# Editing a nanobody against HxsD

The target is the His-Xaa-Ser system protein HxsD from Bacteroidales, or possibly one domain of it: MTDFRKIAENFIRFSVDTQIYNDTVISKVLYWLTDSYLISRNTSTDTIQSIELKKKEGIFIQEEIDQLERKLNQDFIDYKVRDIVGQETHNIRDILYVKAFANNDEFEDYMLTGE

The starting binder is a 126-residue nanobody: QVQLQESGGGLVQAGGSLRLSCAASGSTFGINAMGWYRQAPGKEREFVAGITRLGITIYADSVKGRFTISRDNAKNTVYLQMNSLKPEDTAVYYCAVGFVIVIGLRSLPEEDFDYWGQGTQVTVSS

Predicted starting complex, target first:
């Protein structure tokens, strides 16, 4: 019994393109699933990670699988966007700190205009 | 187990159209990814198009704009509408289904498919 790629009554598997979703994004999405599922992460190829979710109680019905597909797709996009925004705003925050230290008298102006 | 029945192949002139169908029967609970591969003589089997249960579609670059994949979840059937056919589209077309949910993939690896049809020949003459 060496290849369980099918949905069993109490577990499912999904594949993620790691060139699109880095490990940080994957980990954040999976964190919120740990309340309901036992999670196993495996590397399928250099660019694909295979993840198994085992229900802690009961068996899957089709509606649950459909809801999980929707949730996974939404969450991966959401955390990918958050990851991009966090990286892109880093330089802006650094520039604002430099301006604050260089012009102490402008601190009030920045607080009123920068927010 | 799952049985796949393909239909719709045949001989067509370049510029023509064909519609392939593949119906899944048997133990179909949990089928998610459905798709099509093709293999021309002397070439490796290649991905053509795939679709998830939610209707998310994935196409190989060589067929984008010409082929449209769709599915009917109530019938467990996947379709491939092939327009503007070219001689290089000549191949055996294989239907495949998998139970894996796919996230962000640009193509579906063969390893994500659990059951395969026997193939249907598509021949495009010039």
């Amino acid at each position: 019994m060496t290849d369980f790629r099918k949905i069993a009554e109490n577990f499912i598997r999904f594949s993620v393109d790691t060139q699109i979703y880095n490990d940080t994004v994957i980990s954040k999405v999976l964190y919120w699933l740990t309340d309901s599922y036992l999670i196993s992460r495996n590397t399928s190829t250099d660019t694909i990670q295979s993840i198994e979710l085992k229900k802690k109680e009961g068996i899957f019905i089709q509606e649950e699988i459909d809801q999980l597909e929707r949730k996974l797709n939404q969450d991966f996009i959401d955390y990918k966007v958050r990851d991009i925004v966090g990286q892109e705003t880093h330089n802006i925050r650094d520039i604002l700190y430099v301006k604050a230290f260089a012009n102490n008298d402008e601190f009030e102006d920045y607080m009123l205009t920068g927010e | 187990q799952v049985q796949l029945q393909e239909s719709g192949g045949g001989l067509v002139q370049a510029g023509g159209s064909l519609r392939l169908s593949c119906a899944a029967s048997g133990s179909t609970f949990g089928i998610n990814a459905m798709g099509w591969y093709r293999q021309a003589p002397g070439k490796e089997r290649e991905f053509v198009a795939g679709i998830t249960r939610l209707g998310i579609t994935i196409y190989a670059d060589s067929v984008k704009g010409r082929f449209t994949i769709s599915r009917d979840n109530a019938k467990n059937t996947v379709y491939l509408q092939m327009n503007s056919l070219k001689p290089e589209d000549t191949a055996v077309y294989y239907c495949a289904v998998g139970f894996v949910i796919v996230i962000g993939l640009r193509s579906l690896p063969e390893e994500d498919f659990d059951y395969w049809g026997q193939g249907t020949q598509v021949t495009v003459s010039s």

The site combines a target strand, around Arg13 to Asp17, with a helix running through Gln62, Glu69 and Phe76. The nanobody's CDR3 loop pairs with the strand through backbone hydrogen bonds, while CDR1 and CDR2 meet the helix. Numbering is sequential along each chain and follows no antibody scheme.

The structures and binding effects that follow, however plausible, are all computed rather than measured. Every edit is to the binder, and each trial is compared with the current lead, initially the starting design.

## 1. Position 112

Should we worry that changing aspartate 112 to leucine might wreck binding? No, it is predicted to enhance it, and this design becomes the current lead.

In CDR3, Asp112 forms a salt bridge with target Arg13 and a hydrogen bond to Ser15. Leucine gives up both and only grazes Ser15. The contacts do not explain the gain, though exposed polar pairs often barely repay the cost of shedding water.

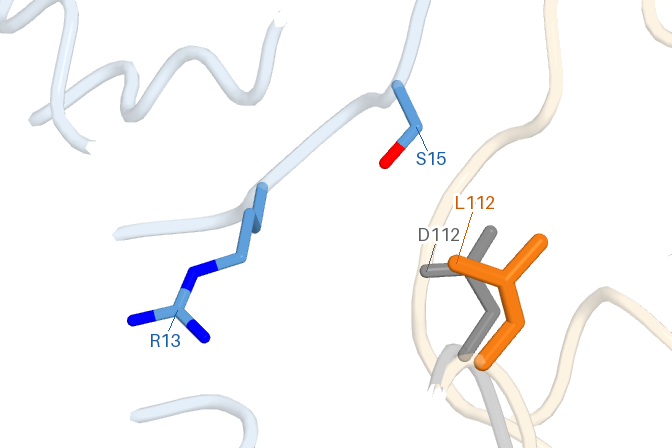
Aspartate 112 to leucine near target Arg13 and Ser15, with the old side chain gray, the new one orange and target residues blue. Only one of the repeated predictions is pictured each time, with dashes for its possible hydrogen bonds; the text goes by what most predictions agree on, which may be fewer bonds.

## 2. Positions 32, 99 and 105

What is the verdict on asparagine 32 to glycine, phenylalanine 99 to arginine and leucine 105 to asparagine? Strongly detrimental, by prediction.

In the current lead, Asn32 of CDR1 hydrogen-bonds to target Glu69. In CDR3, Phe99 rests against target Lys6 and Ile7, and Leu105 against Asp17 and Ile48. The variant cannot be placed reliably, so its contacts are unknown. Losing a polar group and two hydrophobic side chains together may simply be too much.

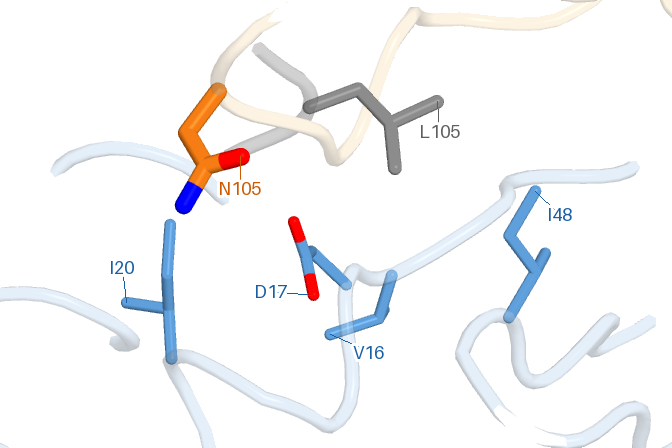
Leucine 105 to asparagine, overlaid on the earlier design's pose, near target Val16, Asp17, Ile20 and Ile48.

## 3. Position 54

What is leucine 54 to isoleucine likely to do to binding? Likely little or nothing, and the current lead stays.

Either side chain at this CDR2 position lies against target Glu69 and Arg70, whose carbon stems offer a nonpolar surface. Binder Ile103 also picks up target Phe14. Moving the branch point while preserving size and hydrophobicity appears to be tolerated.

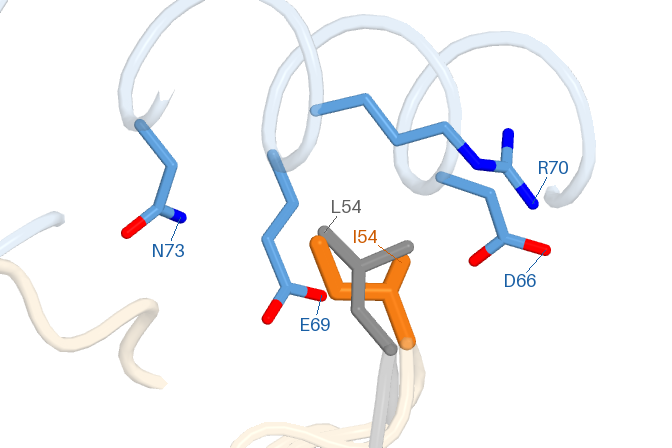
Leucine 54 to isoleucine beside target Asp66, Glu69, Arg70 and Asn73.

## 4. Positions 32 and 53

Briefly, how do asparagine 32 to threonine and arginine 53 to asparagine affect binding? They are predicted to impair it.

Thr32 loses the hydrogen bond to target Glu69 and merely brushes Ile12 and Ile65. In CDR2, Arg53 lies along target Gln62 and forms a salt bridge with Asp66; the shorter, neutral asparagine offers only a hydrogen bond to Asp66. Binder Ile101 gains target Ile12, but the weaker hold on the acidic helix probably matters more.

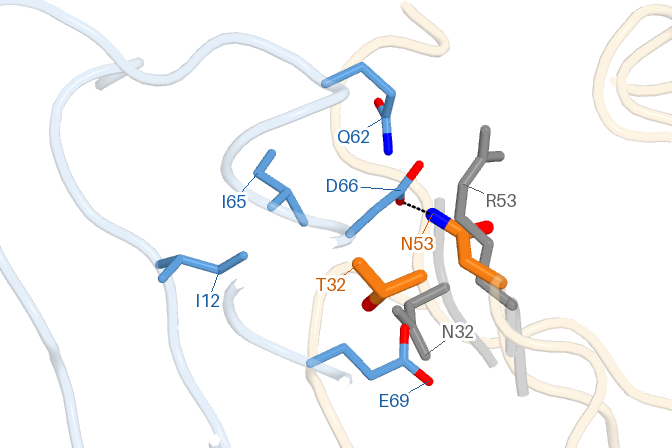
Arginine 53 to asparagine and asparagine 32 to threonine, with target Gln62, Asp66 and Glu69.

## 5. Position 29

Is there reason to fear that phenylalanine 29 to arginine harms binding? Yes, binding is predicted to worsen.

Phe29 of CDR1 nestles against target Phe60, Ile61, Gln62 and Ile65, a largely hydrophobic patch. Arginine instead touches Glu9 and hydrogen-bonds to the Phe60 backbone, while binder Val100 gains target Ser15. These additions seem a poor exchange for covering the patch.

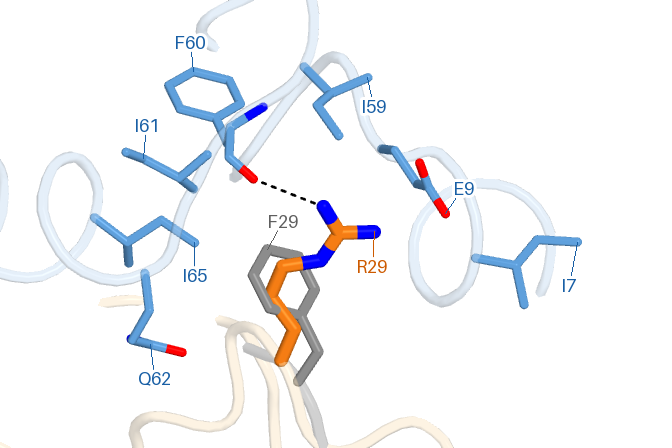
Phenylalanine 29 to arginine near target Glu9, Phe60, Ile61, Gln62 and Ile65.

## 6. Position 29

How should we judge phenylalanine 29 to histidine? Detrimental, the prediction says.

Histidine keeps a ring against target Ile61 and Gln62 and bonds to the Phe60 backbone, but loses the snug fit with Phe60 and Ile65. A smaller, more polar ring presumably covers this greasy surface less well.

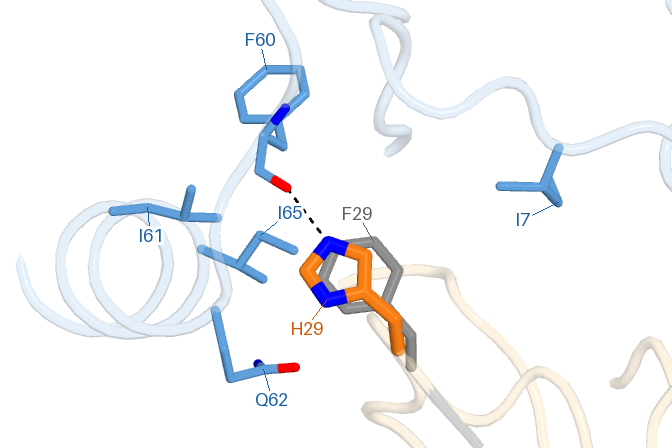
Phenylalanine 29 to histidine among target Phe60, Ile61, Gln62 and Ile65.

## 7. Positions 29, 99 and 106

What should we expect from phenylalanine 29 to histidine, phenylalanine 99 to glutamine and arginine 106 to asparagine? Binding is likely to diminish sharply.

His29 bonds to the target's Phe60 backbone but now rests only on Ile61. Gln99 leaves target Lys6 and Ile7 and just skims Arg13. In CDR3, Arg106 lightly touches target Asp17 and Ile20, and asparagine only Ile20. Since His29 alone costs less, the other edits probably add harm, in unknown shares.

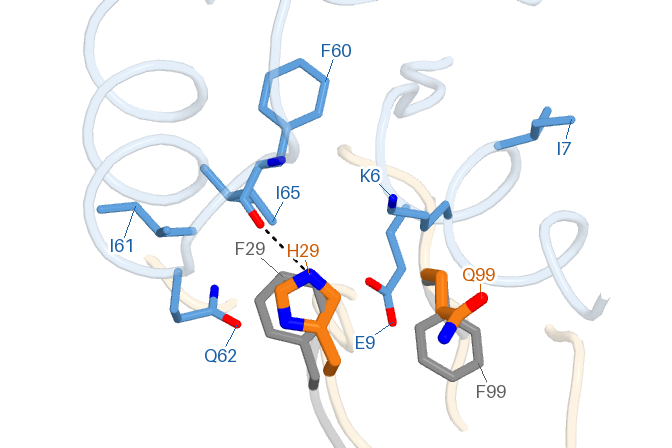
Phenylalanine 29 to histidine and phenylalanine 99 to glutamine, near target Lys6, Ile7, Phe60 and Ile61.

## 8. Position 104

In short, what does glycine 104 to asparagine mean for binding? A predicted impairment.

Gly104 of CDR3 hardly meets target Asp17, Ile20 and Tyr21. Asparagine leans on Tyr21 and hydrogen-bonds to it, but neighbouring binder Ile103 loses both Tyr21 and its backbone bond to Asp17. Ile103 gains target Phe14, and binder Leu105 gains Ser15 and Val16. Adding a side chain apparently shifts the loop at the expense of strand pairing.

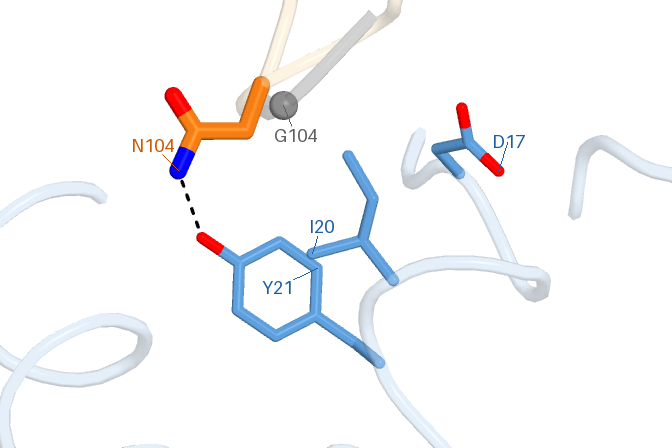
Glycine 104 to asparagine beside target Asp17, Ile20 and Tyr21.

## 9. Position 29

Should phenylalanine 29 to tyrosine worry us? Yes, binding is expected to weaken.

Tyrosine adds only a hydroxyl, yet of the target patch it stays snug against Ile61 alone, while bonding to the Phe60 backbone. Arginine, histidine and tyrosine all make that bond and all fall short, which suggests that nonpolar coverage is worth more here.

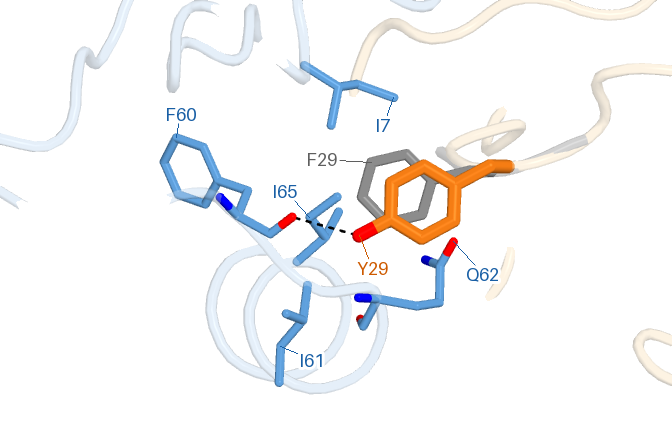
Phenylalanine 29 to tyrosine among target Phe60, Ile61, Gln62 and Ile65.

## 10. Positions 54, 100 and 114

What is the verdict on leucine 54 to isoleucine, valine 100 to threonine and aspartate 114 to tyrosine? Beneficial, by prediction, and all three join Leu112 in the current lead.

Ile54 keeps target Glu69 and Arg70. In CDR3, Thr100 retains valine's contact with target Arg13 and Phe14 and adds Ser15. Asp114 has no lasting partner, whereas tyrosine hydrogen-bonds to Arg13. Because Ile54 alone was neutral, the gain plausibly comes from one or both CDR3 edits.

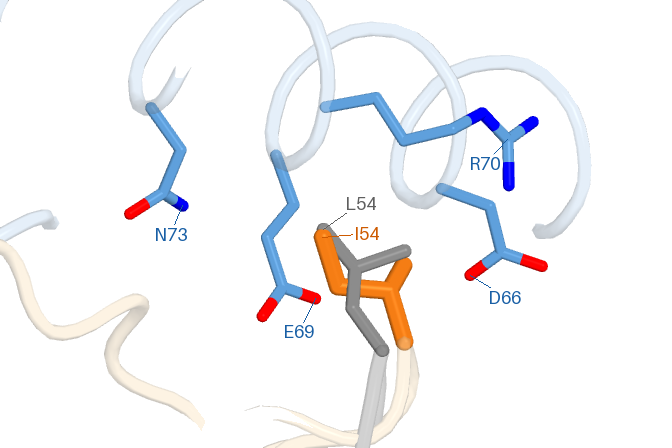
Leucine 54 to isoleucine with target Asp66, Glu69, Arg70 and Asn73.

## 11. Positions 31, 54 and 99

What are isoleucine 31 to threonine, isoleucine 54 to serine and phenylalanine 99 to arginine likely to do? Likely diminish binding greatly.

Position 31 in CDR1 makes no stable contact either way. Ser54 trades its fit against target Glu69 and Arg70 for a hydrogen bond to Glu69. Phe99, now resting on target Arg5, gives way to an arginine bonded to the Ala8 and Phe11 backbone.

Binder Thr100 gains a bond to the target's Arg13 backbone, and Ile101 reaches target Leu68. However, binder Phe29, Asn32 and Ile56 lose target Gln62, Glu69 and Asn73, respectively. The grip on the helix seems to loosen, though no single edit can be blamed.

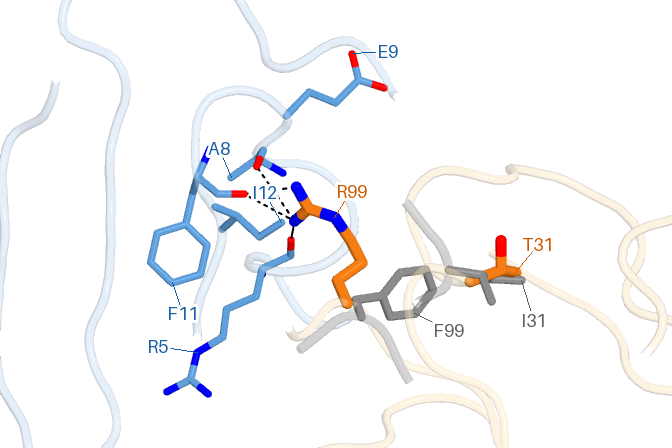
Phenylalanine 99 to arginine and isoleucine 31 to threonine, near target Arg5, Ala8 and Phe11.

## 12. Positions 99 and 105

Briefly, what of phenylalanine 99 to methionine with leucine 105 to valine? The pair is predicted to impair binding.

Met99 leaves target Arg5 and only brushes Phe4 and Arg13. Leu105 spans target Val16, Asp17 and Ile48, but the shorter valine keeps just Asp17, and binder Pro109 also loses Ile48. Both replacements are hydrophobic, so shape and reach probably matter too.

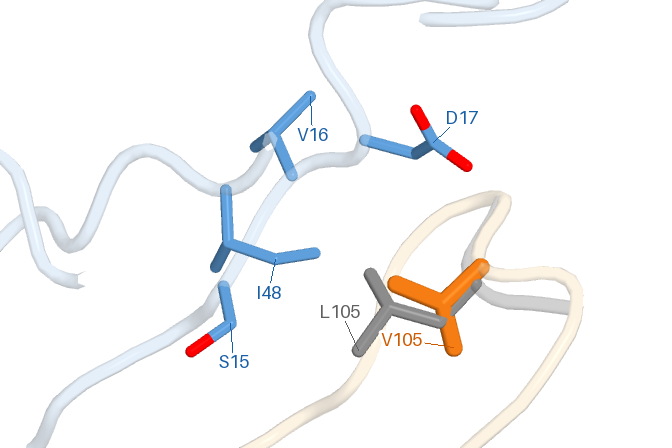
Leucine 105 to valine near target Ser15, Val16, Asp17 and Ile48.

## 13. Positions 54, 56 and 101

Might isoleucine 54 to methionine, isoleucine 56 to valine and isoleucine 101 to valine wreck binding? Yes, it is predicted to worsen greatly.

Met54 keeps its target partners, adding Asp66 and a backbone hydrogen bond to Glu69. Val56 in CDR2 largely withdraws from target Asn73. Val101 in CDR3 preserves backbone pairing with target Arg13 and Ser15 and still touches Phe14 and Glu69, but no longer reaches Leu72. Trimming these side chains may leave gaps that methionine cannot offset.

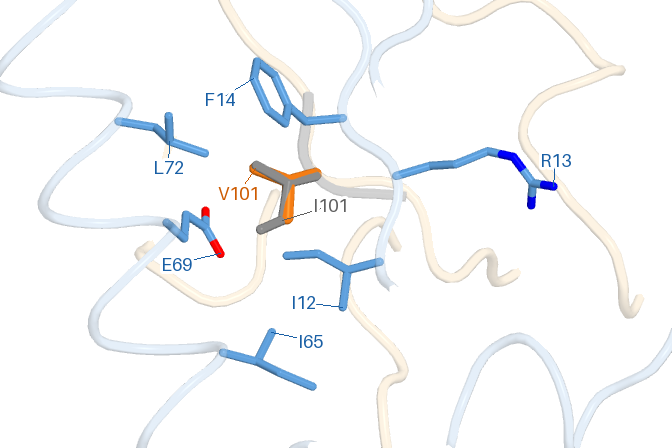
Isoleucine 101 to valine among target Arg13, Phe14, Glu69 and Leu72.

## 14. Positions 101, 104 and 106

How do we rate isoleucine 101 to phenylalanine, glycine 104 to serine and arginine 106 to isoleucine? Strongly detrimental, as modelled.

Phe101 keeps target Phe14, Glu69 and Leu72 but loses the backbone bond to Arg13. Ser104 meets target Asp17 and hydrogen-bonds to it. Arg106, which in the current lead forms a salt bridge with Asp17 and a hydrogen bond to target Gln19, gives way to an isoleucine against Ile20.

Binder Ile54 and Ile103 gain target Asp66 and Phe14, respectively, but binder Phe29 slips off Phe60, Ile61 and Gln62. Such distant losses suggest that the whole nanobody shifts.

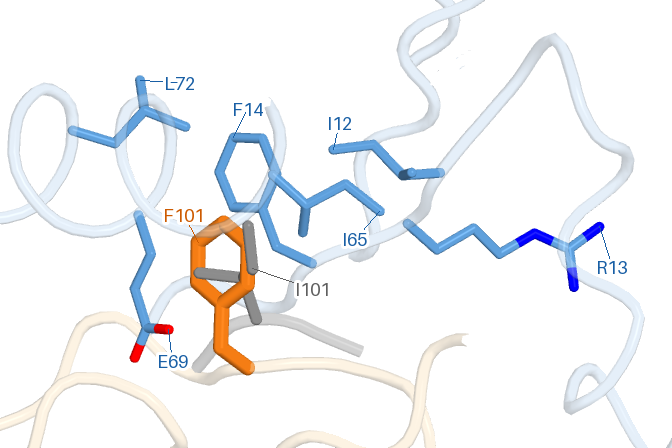
Isoleucine 101 to phenylalanine among target Arg13, Phe14, Glu69 and Leu72.

## 15. Position 58

What is isoleucine 58 to methionine likely to do to binding? Likely next to nothing, so the current lead is unchanged.

Neither side chain at this CDR2 position keeps any contact with the target, which fits an indifferent result.

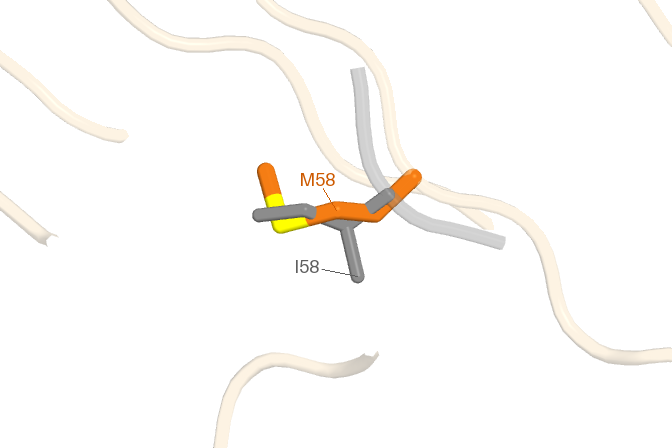
Isoleucine 58 to methionine, with no target residue close enough to draw.

## 16. Positions 102 and 108

What do valine 102 to leucine and leucine 108 to isoleucine do for binding? They improve it, by prediction, and both enter the current lead.

Both sit in CDR3. Position 102 only grazes target Ser15 and Asn73 before and after, and position 108 has no regular target partner. The contacts leave the gain unexplained; an effect on the loop's own shape is one possibility.

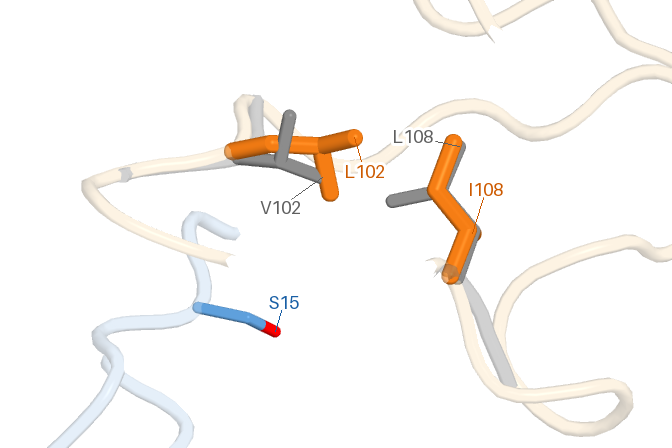
Valine 102 to leucine and leucine 108 to isoleucine, with target Ser15.

## 17. Positions 100, 102 and 105

Should we worry about threonine 100 to tyrosine, leucine 102 to phenylalanine and leucine 105 to alanine? Yes, binding is predicted to be much weaker.

Tyr100 touches target Phe4 and Arg13 and hydrogen-bonds to the latter, but gives up Phe14 and Ser15. Phe102 settles more firmly on Ser15. Ala105 loses target Val16 and Ile48 and just skims Asp17 and Ile20. The new rings seemingly cannot replace the lost fit along the strand, though the edits are not separated.

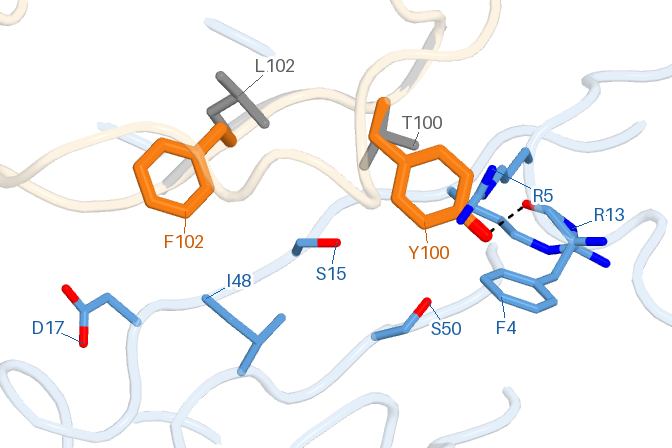
Threonine 100 to tyrosine and leucine 102 to phenylalanine, near target Phe4, Arg13 and Ser15.

## What the target wants

The best design is that of trial 16: QVQLQESGGGLVQAGGSLRLSCAASGSTFGINAMGWYRQAPGKEREFVAGITRIGITIYADSVKGRFTISRDNAKNTVYLQMNSLKPEDTAVYYCAVGFTILIGLRSIPEELFYYWGQGTQVTVSS

It carries Ile54, Thr100, Leu102, Ile108, Leu112 and Tyr114, and is predicted to bind far better than the start, with a confidently modelled interface. In this model, binder Phe99, Tyr114 and Tyr115 all rest on target Phe4.

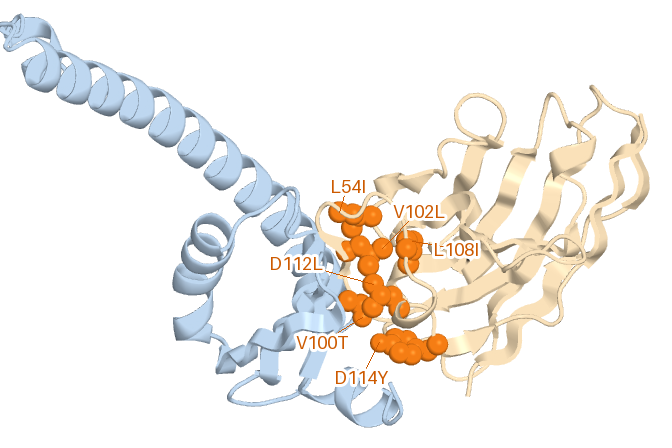
The final complex, with the target pale blue, the binder pale orange and side chains that differ from the start as orange spheres.

Along the target strand, the predictions favor intact backbone pairing through binder Ile101 and Ile103, whose side chains reach target Phe14, Leu72 and Phe76. They favor glycine at 104, leucine at 105 to cover target Val16 and Ile48, and leucine over aspartate at 112. Phe99 and Arg106, the latter paired with target Asp17, look worth keeping, although they were changed only in combinations.

Along the helix, they favor phenylalanine at binder position 29 for the hydrophobic patch, and leucine or isoleucine at 54. Combined edits also suggest keeping binder Asn32 and Arg53 as partners for target Glu69 and Asp66.

The changes to avoid, by these predictions, are polar replacements for Phe29, shortening the hydrophobic side chains at 101 and 105, and any new hydrogen bond bought at the cost of strand pairing or close nonpolar fit.